A surface rich in arginine and lysine poses an awkward chemical problem: these side chains end in positive charges but reach out on greasy stems, and a binder has to accommodate both. This largely helical site on a DNA alkylation repair enzyme from Rhodobacterales mixed them with aromatic and polar residues.

Target sequence: MTPENALTALHAEADEARVTKLKAHFGASGDYIGIAPGRLEEMARAWRKEVGFPQRLELAESLWASDIHDARLMAAKLLTQARIKDDQEVWAHLTDWLAQADNWAEVDALCAACQRRLAADTSRMNKVYKLMRHESSLQRRAALGITEFLAKSSHPSEREQIALDRICDWLPEALADESKDVHRTAQSWLRSLSKHDFKRARAIHRGPQSDDDLDTDGDIIQQDEEE

Starting minibinder: GISEEDLEFLAYLFLEKAYEDFTYAYVYEGVDYEDDDKFFYFFNKVFEEFKDFFKEQGVEDLDEFKKFLEEKYEELKEEYIEFWFGPDN

Modelled complex:
Amino acid sequence: MTPENALTALHAEADEARVTKLKAHFGASGDYIGIAPGRLEEMARAWRKEVGFPQRLELAESLWASDIHDARLMAAKLLTQARIKDDQEVWAHLTDWLAQADNWAEVDALCAACQRRLAADTSRMNKVYKLMRHESSLQRRAALGITEFLAKSSHPSEREQIALDRICDWLPEALADESKDVHRTAQSWLRSLSKHDFKRARAIHRGPQSDDDLDTDGDIIQQDEEE
Amino acid sequence: GISEEDLEFLAYLFLEKAYEDFTYAYVYEGVDYEDDDKFFYFFNKVFEEFKDFFKEQGVEDLDEFKKFLEEKYEELKEEYIEFWFGPDN
Repeated sequence: MTPENALTALHAEADEARVTKLKAHFGASGDYIGIAPGRLEEMARAWRKEVGFPQRLELAESLWASDIHDARLMAAKLLTQARIKDDQEVWAHLTDWLAQADNWAEVDALCAACQRRLAADTSRMNKVYKLMRHESSLQRRAALGITEFLAKSSHPSEREQIALDRICDWLPEALADESKDVHRTAQSWLRSLSKHDFKRARAIHRGPQSDDDLDTDGDIIQQDEEE
Repeated sequence: GISEEDLEFLAYLFLEKAYEDFTYAYVYEGVDYEDDDKFFYFFNKVFEEFKDFFKEQGVEDLDEFKKFLEEKYEELKEEYIEFWFGPDN
């Protein structure tokens, strides 16, 4: 499959009504085809079977470089695979594209691919920790999207537990983020955590300060000033 | 037993998920954000997905809890609409 043939196949799925809505939501200056999300996923599954590495990475690069929203989503989907031999170049491209993403849909698609690379090599958290403090809300959203699988982990490694704990410490700030993009993803992260550590998720939702619930199990932290 | 705080937190988690799914339909399918029938499609779908989670956390009467969630939706929906669909200014 050549990049030209791939782009032609994407354009054959155009939907003008969806383009109008995407422009209203993501910006009129963007370039959109308007492919239905389910259809794009079907195409991505088919193309991952048809094109192996290294040609799949080359195809994904060409699709990303087109600057077309739907092609950028496809580029990320083509690289979303649990096992990739010698995946360093794939990781490098995904993180580079993440810095270029223009909206939350592009960020989310890249995060789905990046989480597989993070699961393969937890040392990649070094990049994620920088995203948590990034001035761009899309990059802070990515820190959550790349790491949400840790909230679902039943048996995290020692490195994974450290990462999970650092995200949990930051999560109250992300939940209070002024950006709707960050706030929404922080809620999803908290919800994922709640299914595996309900008590911790509830504590994060209430906030970091002590409460009058009492430690609340009857262990009253005083203020015991005694006279 | 399940505390009132836990019921409120479960309601928060549930409504945020239902609104997340509804917001996606707004962006990609052009659903009217004031369409209660369409919102309740997602509400009911997410409720079925969450049933086992609710039971695990100690919810005993799922029918009664569903009514509680419906009341919470009615209480919060104007705030949710403003947050998710209002201007960002």

Every structure and every shift in binding below came from computation, not measurement. Each design was built on the best one so far, the incumbent, and compared with it.

The predicted binding outlook for D63E was neutral. Neither Asp63 nor the longer glutamate, on binder helix 3, made steady contact with the target, and the starting design remained the incumbent.

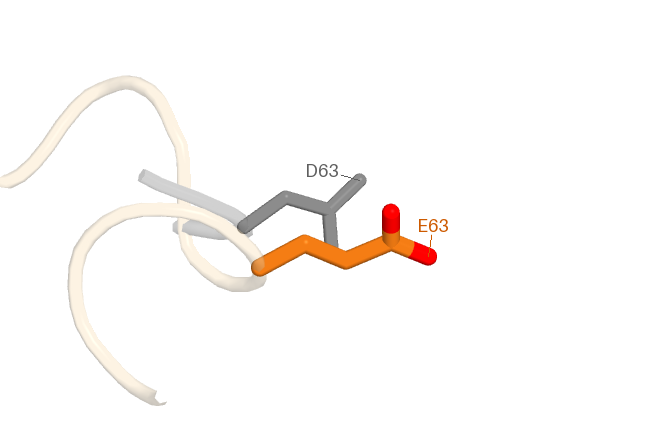
D63E, with the old side chain gray and the new one orange; target residues, blue elsewhere, are too distant to appear. Throughout, dashed lines are the polar contacts of just the one model drawn; the text follows the consensus of the predictions, so the two can differ.

The Y12F/V27I design was predicted to bind more strongly and became the incumbent. On binder helix 1, Phe12 gave up tyrosine's hydrogen bond to target Gln187 but still lay against Gln187 and His205. Ile27 kept valine's contacts with target His25 and Trp104, while binder Tyr24 lost touch with Trp104. Both edits added hydrophobic character, which may have improved packing, but neither was tested alone.

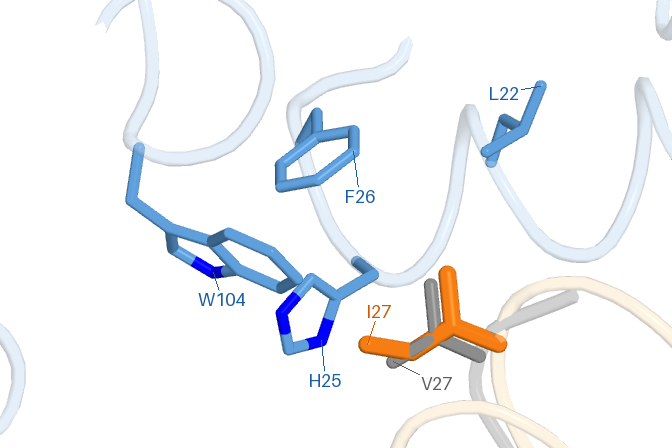
V27I among target Leu22, His25, Phe26 and Trp104.

Once E29D was made, the modelled interaction was preserved, and the incumbent stayed. Either acid, at the end of binder helix 1, only grazed target Arg18, so shortening it probably risked little.

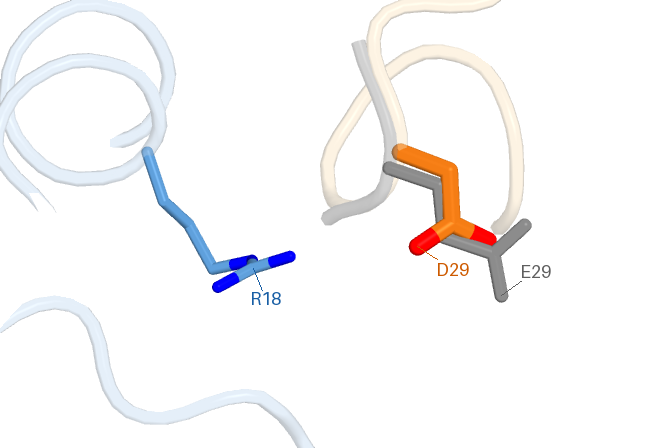
E29D beside target Arg18.

For A25G, the computed outlook was negative, and the edit was dropped. Neither residue steadily touched the target, so contacts did not explain the loss. Glycine's flexibility may have destabilized binder helix 1.

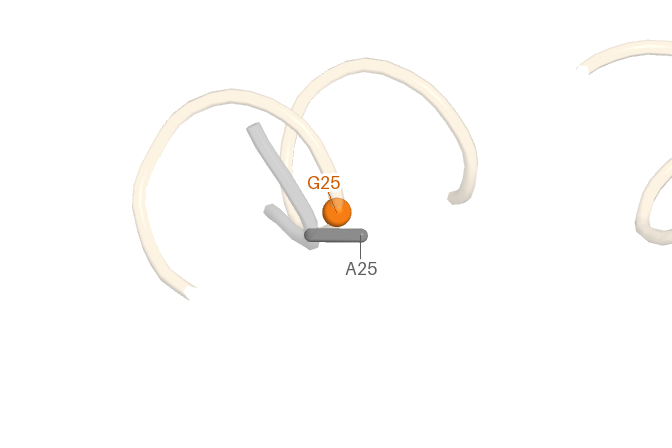
A25G, with no target residue near enough to draw.

Binding of the Y28G/G30L design was predicted to be weaker than the incumbent's. Binder Tyr28 had rested against target Arg18, Leu22 and Pro37, with a backbone hydrogen bond to Arg18; glycine merely brushed target Ala24 and His25. In the adjoining binder loop, Gly30 had grazed target Lys21, and leucine found no steady partner. Binder Tyr24 traded target Pro37 for Trp104 and Arg141, and binder Thr23 hydrogen-bonded to target Arg184, apparently without making up the loss.

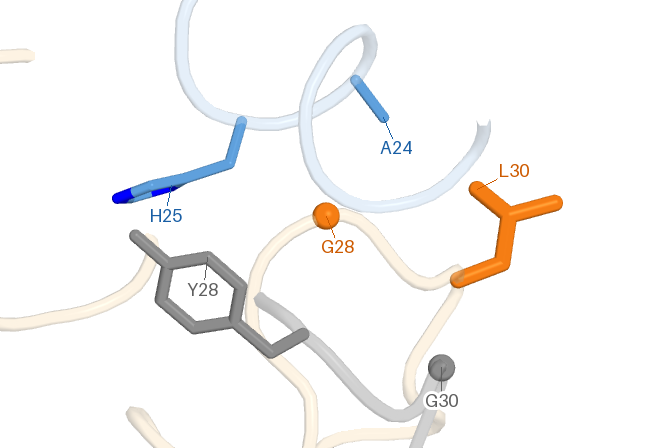
Y28G/G30L near target Ala24 and His25, with the old binder overlaid on the new pose.

With Y24E/Y28F in place, the predicted interaction was severely undermined. Binder Tyr24 had covered target Pro37, whereas glutamate held nothing steadily. Phe28 left tyrosine's partners for target His25 and Trp104, and binder Ile27 lost its contact with Trp104. Uncovering the nonpolar patch at target Leu22 and Pro37 was a plausible cause, though either edit could have driven it.

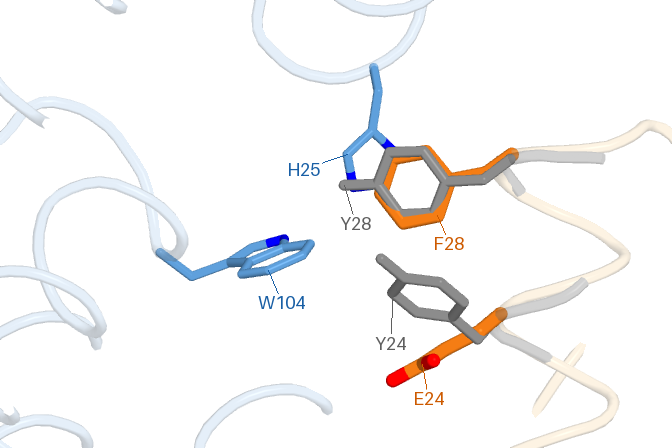
Y24E/Y28F near target His25 and Trp104, with the old binder overlaid on the new pose.

W84F had a neutral predicted outlook and was not kept. On binder helix 3, phenylalanine leaned on target Arg184 as tryptophan had, suggesting that the smaller ring sufficed.

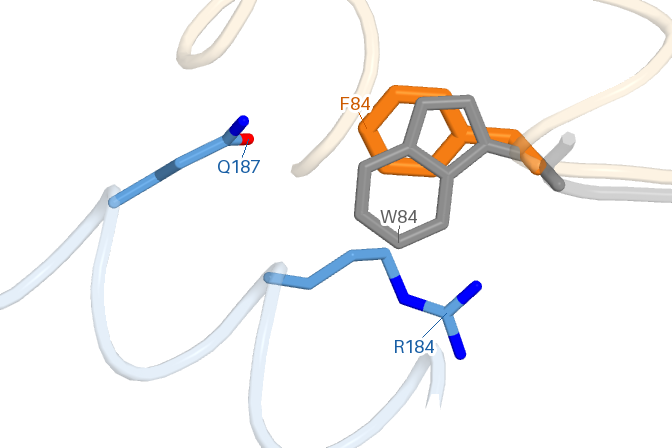
W84F beside target Arg184 and Gln187.

The F9L/Y28M design was computed to bind far more weakly. Phe9, on binder helix 1, had nestled among target Leu190, Ser194, Phe198, Ala201, Arg202 and His205; leucine reached only Phe198, Arg202 and His205. Met28 replaced tyrosine's contacts with a glancing touch on target Arg18, and binder Asp6 stopped packing against target Arg202. Losing rings at both ends of the helix probably hurt, in unknown proportions.

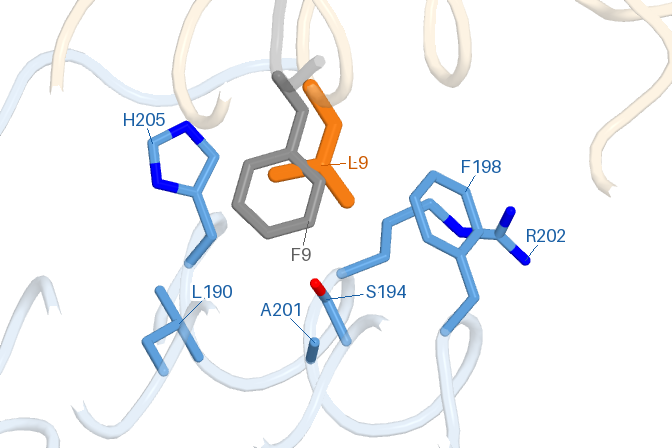
F9L among target Leu190, Ser194, Phe198, Ala201, Arg202 and His205.

Making F50D/F83E weakened the modelled interaction. On binder helix 2, Asp50 exchanged phenylalanine's packing against target Arg191 for salt bridges to Arg191 and Lys195. On helix 3, Glu83 retained target Lys180, lost His183 and paired with Arg184. Binder Glu20, meanwhile, lost its bridge to target Arg191. Charged groups must shed water to pair, so the new bridges may not have repaid the lost aromatic packing.

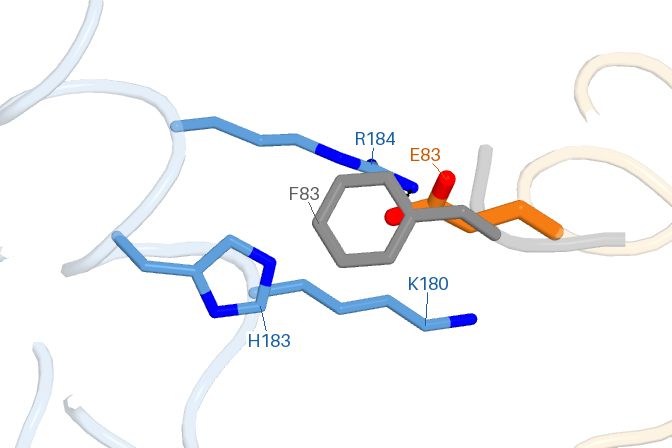
F83E with target Lys180, His183 and Arg184.

The expected outlook for E5Q/F83I was neutral, leaving the incumbent in place. Gln5, early in binder helix 1, still touched target Arg206 but lost the salt bridge to it and the contact with Arg202. Ile83 swapped contacts with target Lys180 and His183 for a backbone hydrogen bond to Arg184. New polar contacts, including a bridge from binder Glu82 to target Lys180, may have compensated.

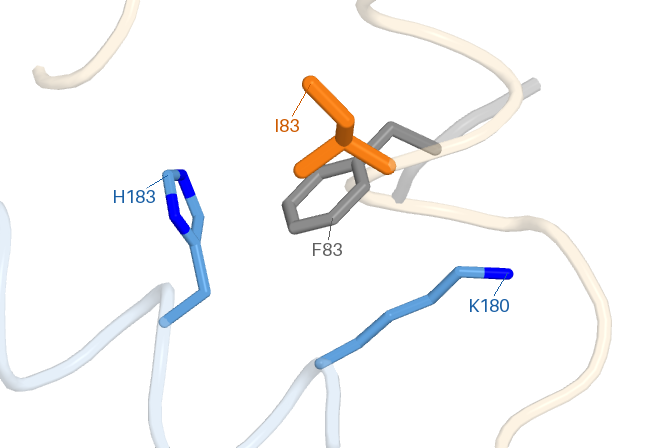
F83I near target Lys180 and His183.

For the E16T design, predicted binding was stronger, and it became the incumbent. Midway along binder helix 1, Thr16 kept glutamate's contact with target Gln187 and added a hydrogen bond to Arg191. Binder Leu13 gained a backbone hydrogen bond to that arginine and packing against target Ser194, while binder Lys17 no longer held its charge close to the arginine's. The shorter polar side chain seemingly let Arg191 settle against the helix.

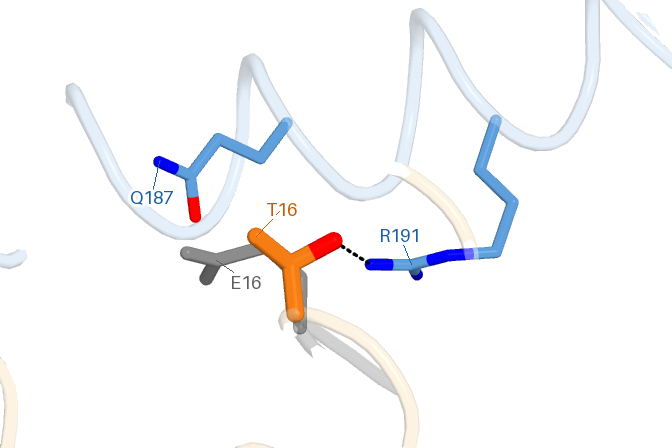
E16T with target Gln187 and Arg191.

After G86W, the computed interaction was essentially unchanged, and glycine stayed. This position in the binder's tail went from skimming target Lys180 to forming a backbone hydrogen bond with it, but the large ring found no steady packing.

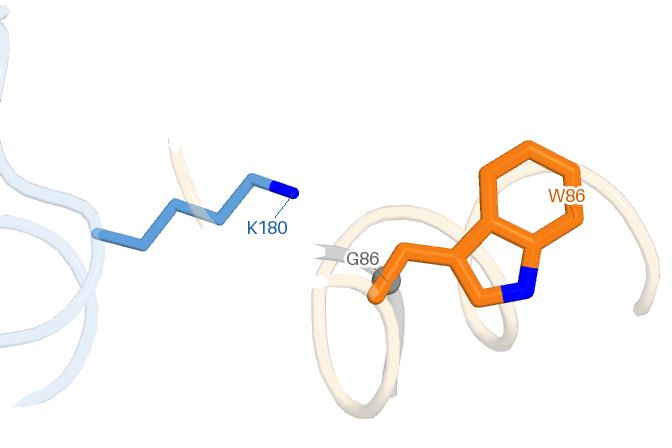
G86W beside target Lys180.

K17D carried a negative predicted outlook. On binder helix 1, Lys17 had lain against target Arg191, and aspartate formed a salt bridge instead. Although polar contacts appeared elsewhere, binder Leu13 lost its backbone bond to that arginine and binder Phe9 lost target Leu190. The new charge pair may have pulled Arg191 out of a better arrangement.

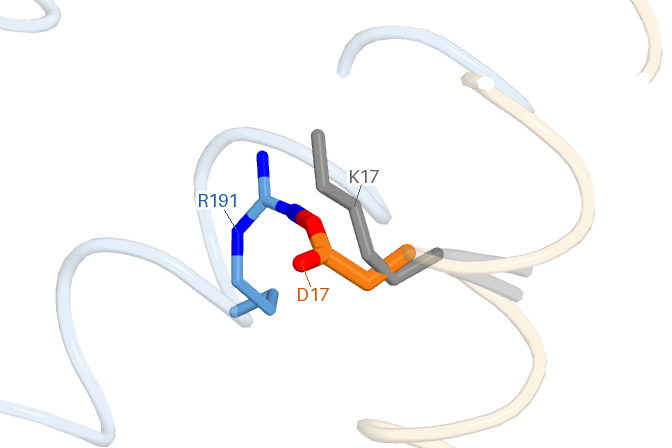
K17D beside target Arg191.

The Y28D/Q57F design was predicted to bind far more weakly than the incumbent. Asp28 kept the backbone hydrogen bond to target Arg18 but abandoned Leu22 and Pro37, and binder Tyr24 also left Pro37. Phe57, on binder helix 2, met target Phe198 as glutamine had, although binder Asp6 lost that contact. The missing tyrosine ring was the likelier culprit, but Q57F could have contributed.

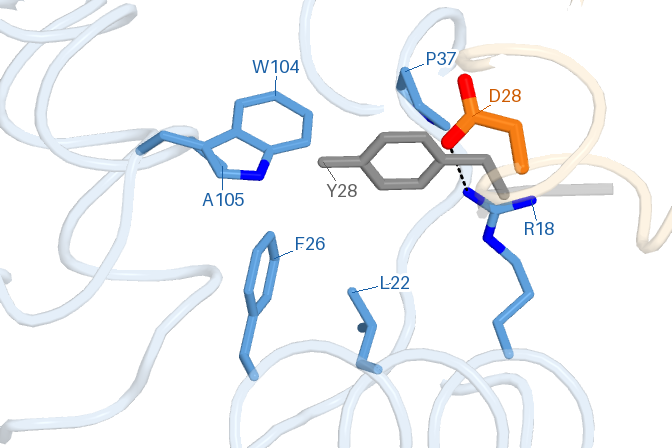
Y28D among target Arg18, Leu22, Phe26, Pro37, Trp104 and Ala105.

Once F9Y was made, the modelled interaction held level, so Phe9 stayed. Tyrosine occupied the same pocket and hydrogen-bonded to target Ser194, a bond perhaps worth no more than those its hydroxyl could make with water.

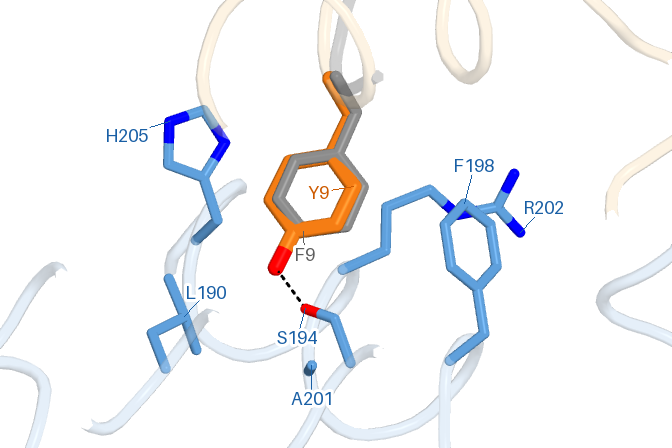
F9Y among target Leu190, Ser194, Phe198, Ala201, Arg202 and His205.

The computed outlook for F12L/D88I was negative. Leu12 scarcely reached target Gln187 and His205, where phenylalanine had rested. In the binder's tail, Ile88 moved against target Arg184, escaping the like charge of Asp181 but surrendering a hydrogen bond to the Lys180 backbone. The pose shifted and binder Leu13 lost contacts, making the blame hard to assign.

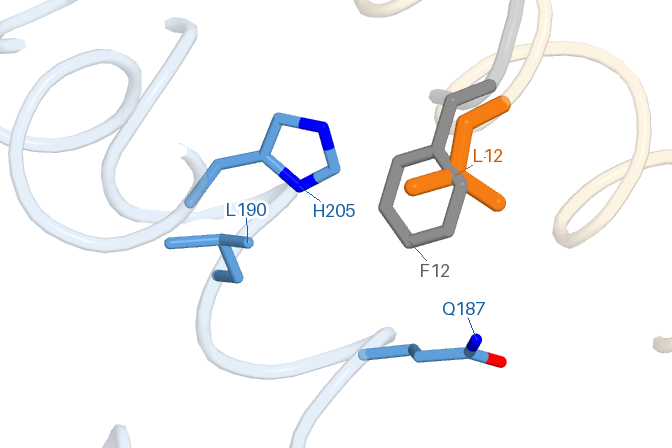
F12L near target Gln187, Leu190 and His205.

The best design overall carried Y12F/E16T/V27I and was predicted to bind far better than the start, with a confidently modelled interface.

Final sequence: GISEEDLEFLAFLFLTKAYEDFTYAYIYEGVDYEDDDKFFYFFNKVFEEFKDFFKEQGVEDLDEFKKFLEEKYEELKEEYIEFWFGPDN

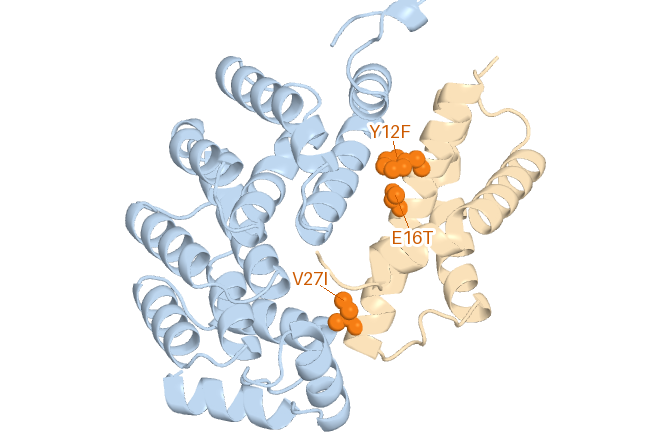
The final complex, with the target pale blue, the binder pale orange and the side chains changed by Y12F/E16T/V27I as orange spheres.

The predictions favored a binder whose first helix carried the interface, with rings toward both ends. At one end, that meant phenylalanine or tyrosine at position 9, in the pocket by target Phe198, and Phe12 against target Gln187 and His205. At the other, it meant Tyr24 and Tyr28 over the target's Leu22 and Pro37 patch, with Ile27 against target His25 and Trp104. Between them, target Arg191 was best served by the binder's small, polar Thr16, packing from Leu13, Lys17 and Phe50, and a salt bridge from Glu20.

The changes to avoid, on these predictions, were glycine within helix 1 and the removal of its interface rings, though the latter was only tried in paired edits. Adding acids simply to match the target's positive charge was also disfavored: they formed salt bridges, yet predicted binding fell.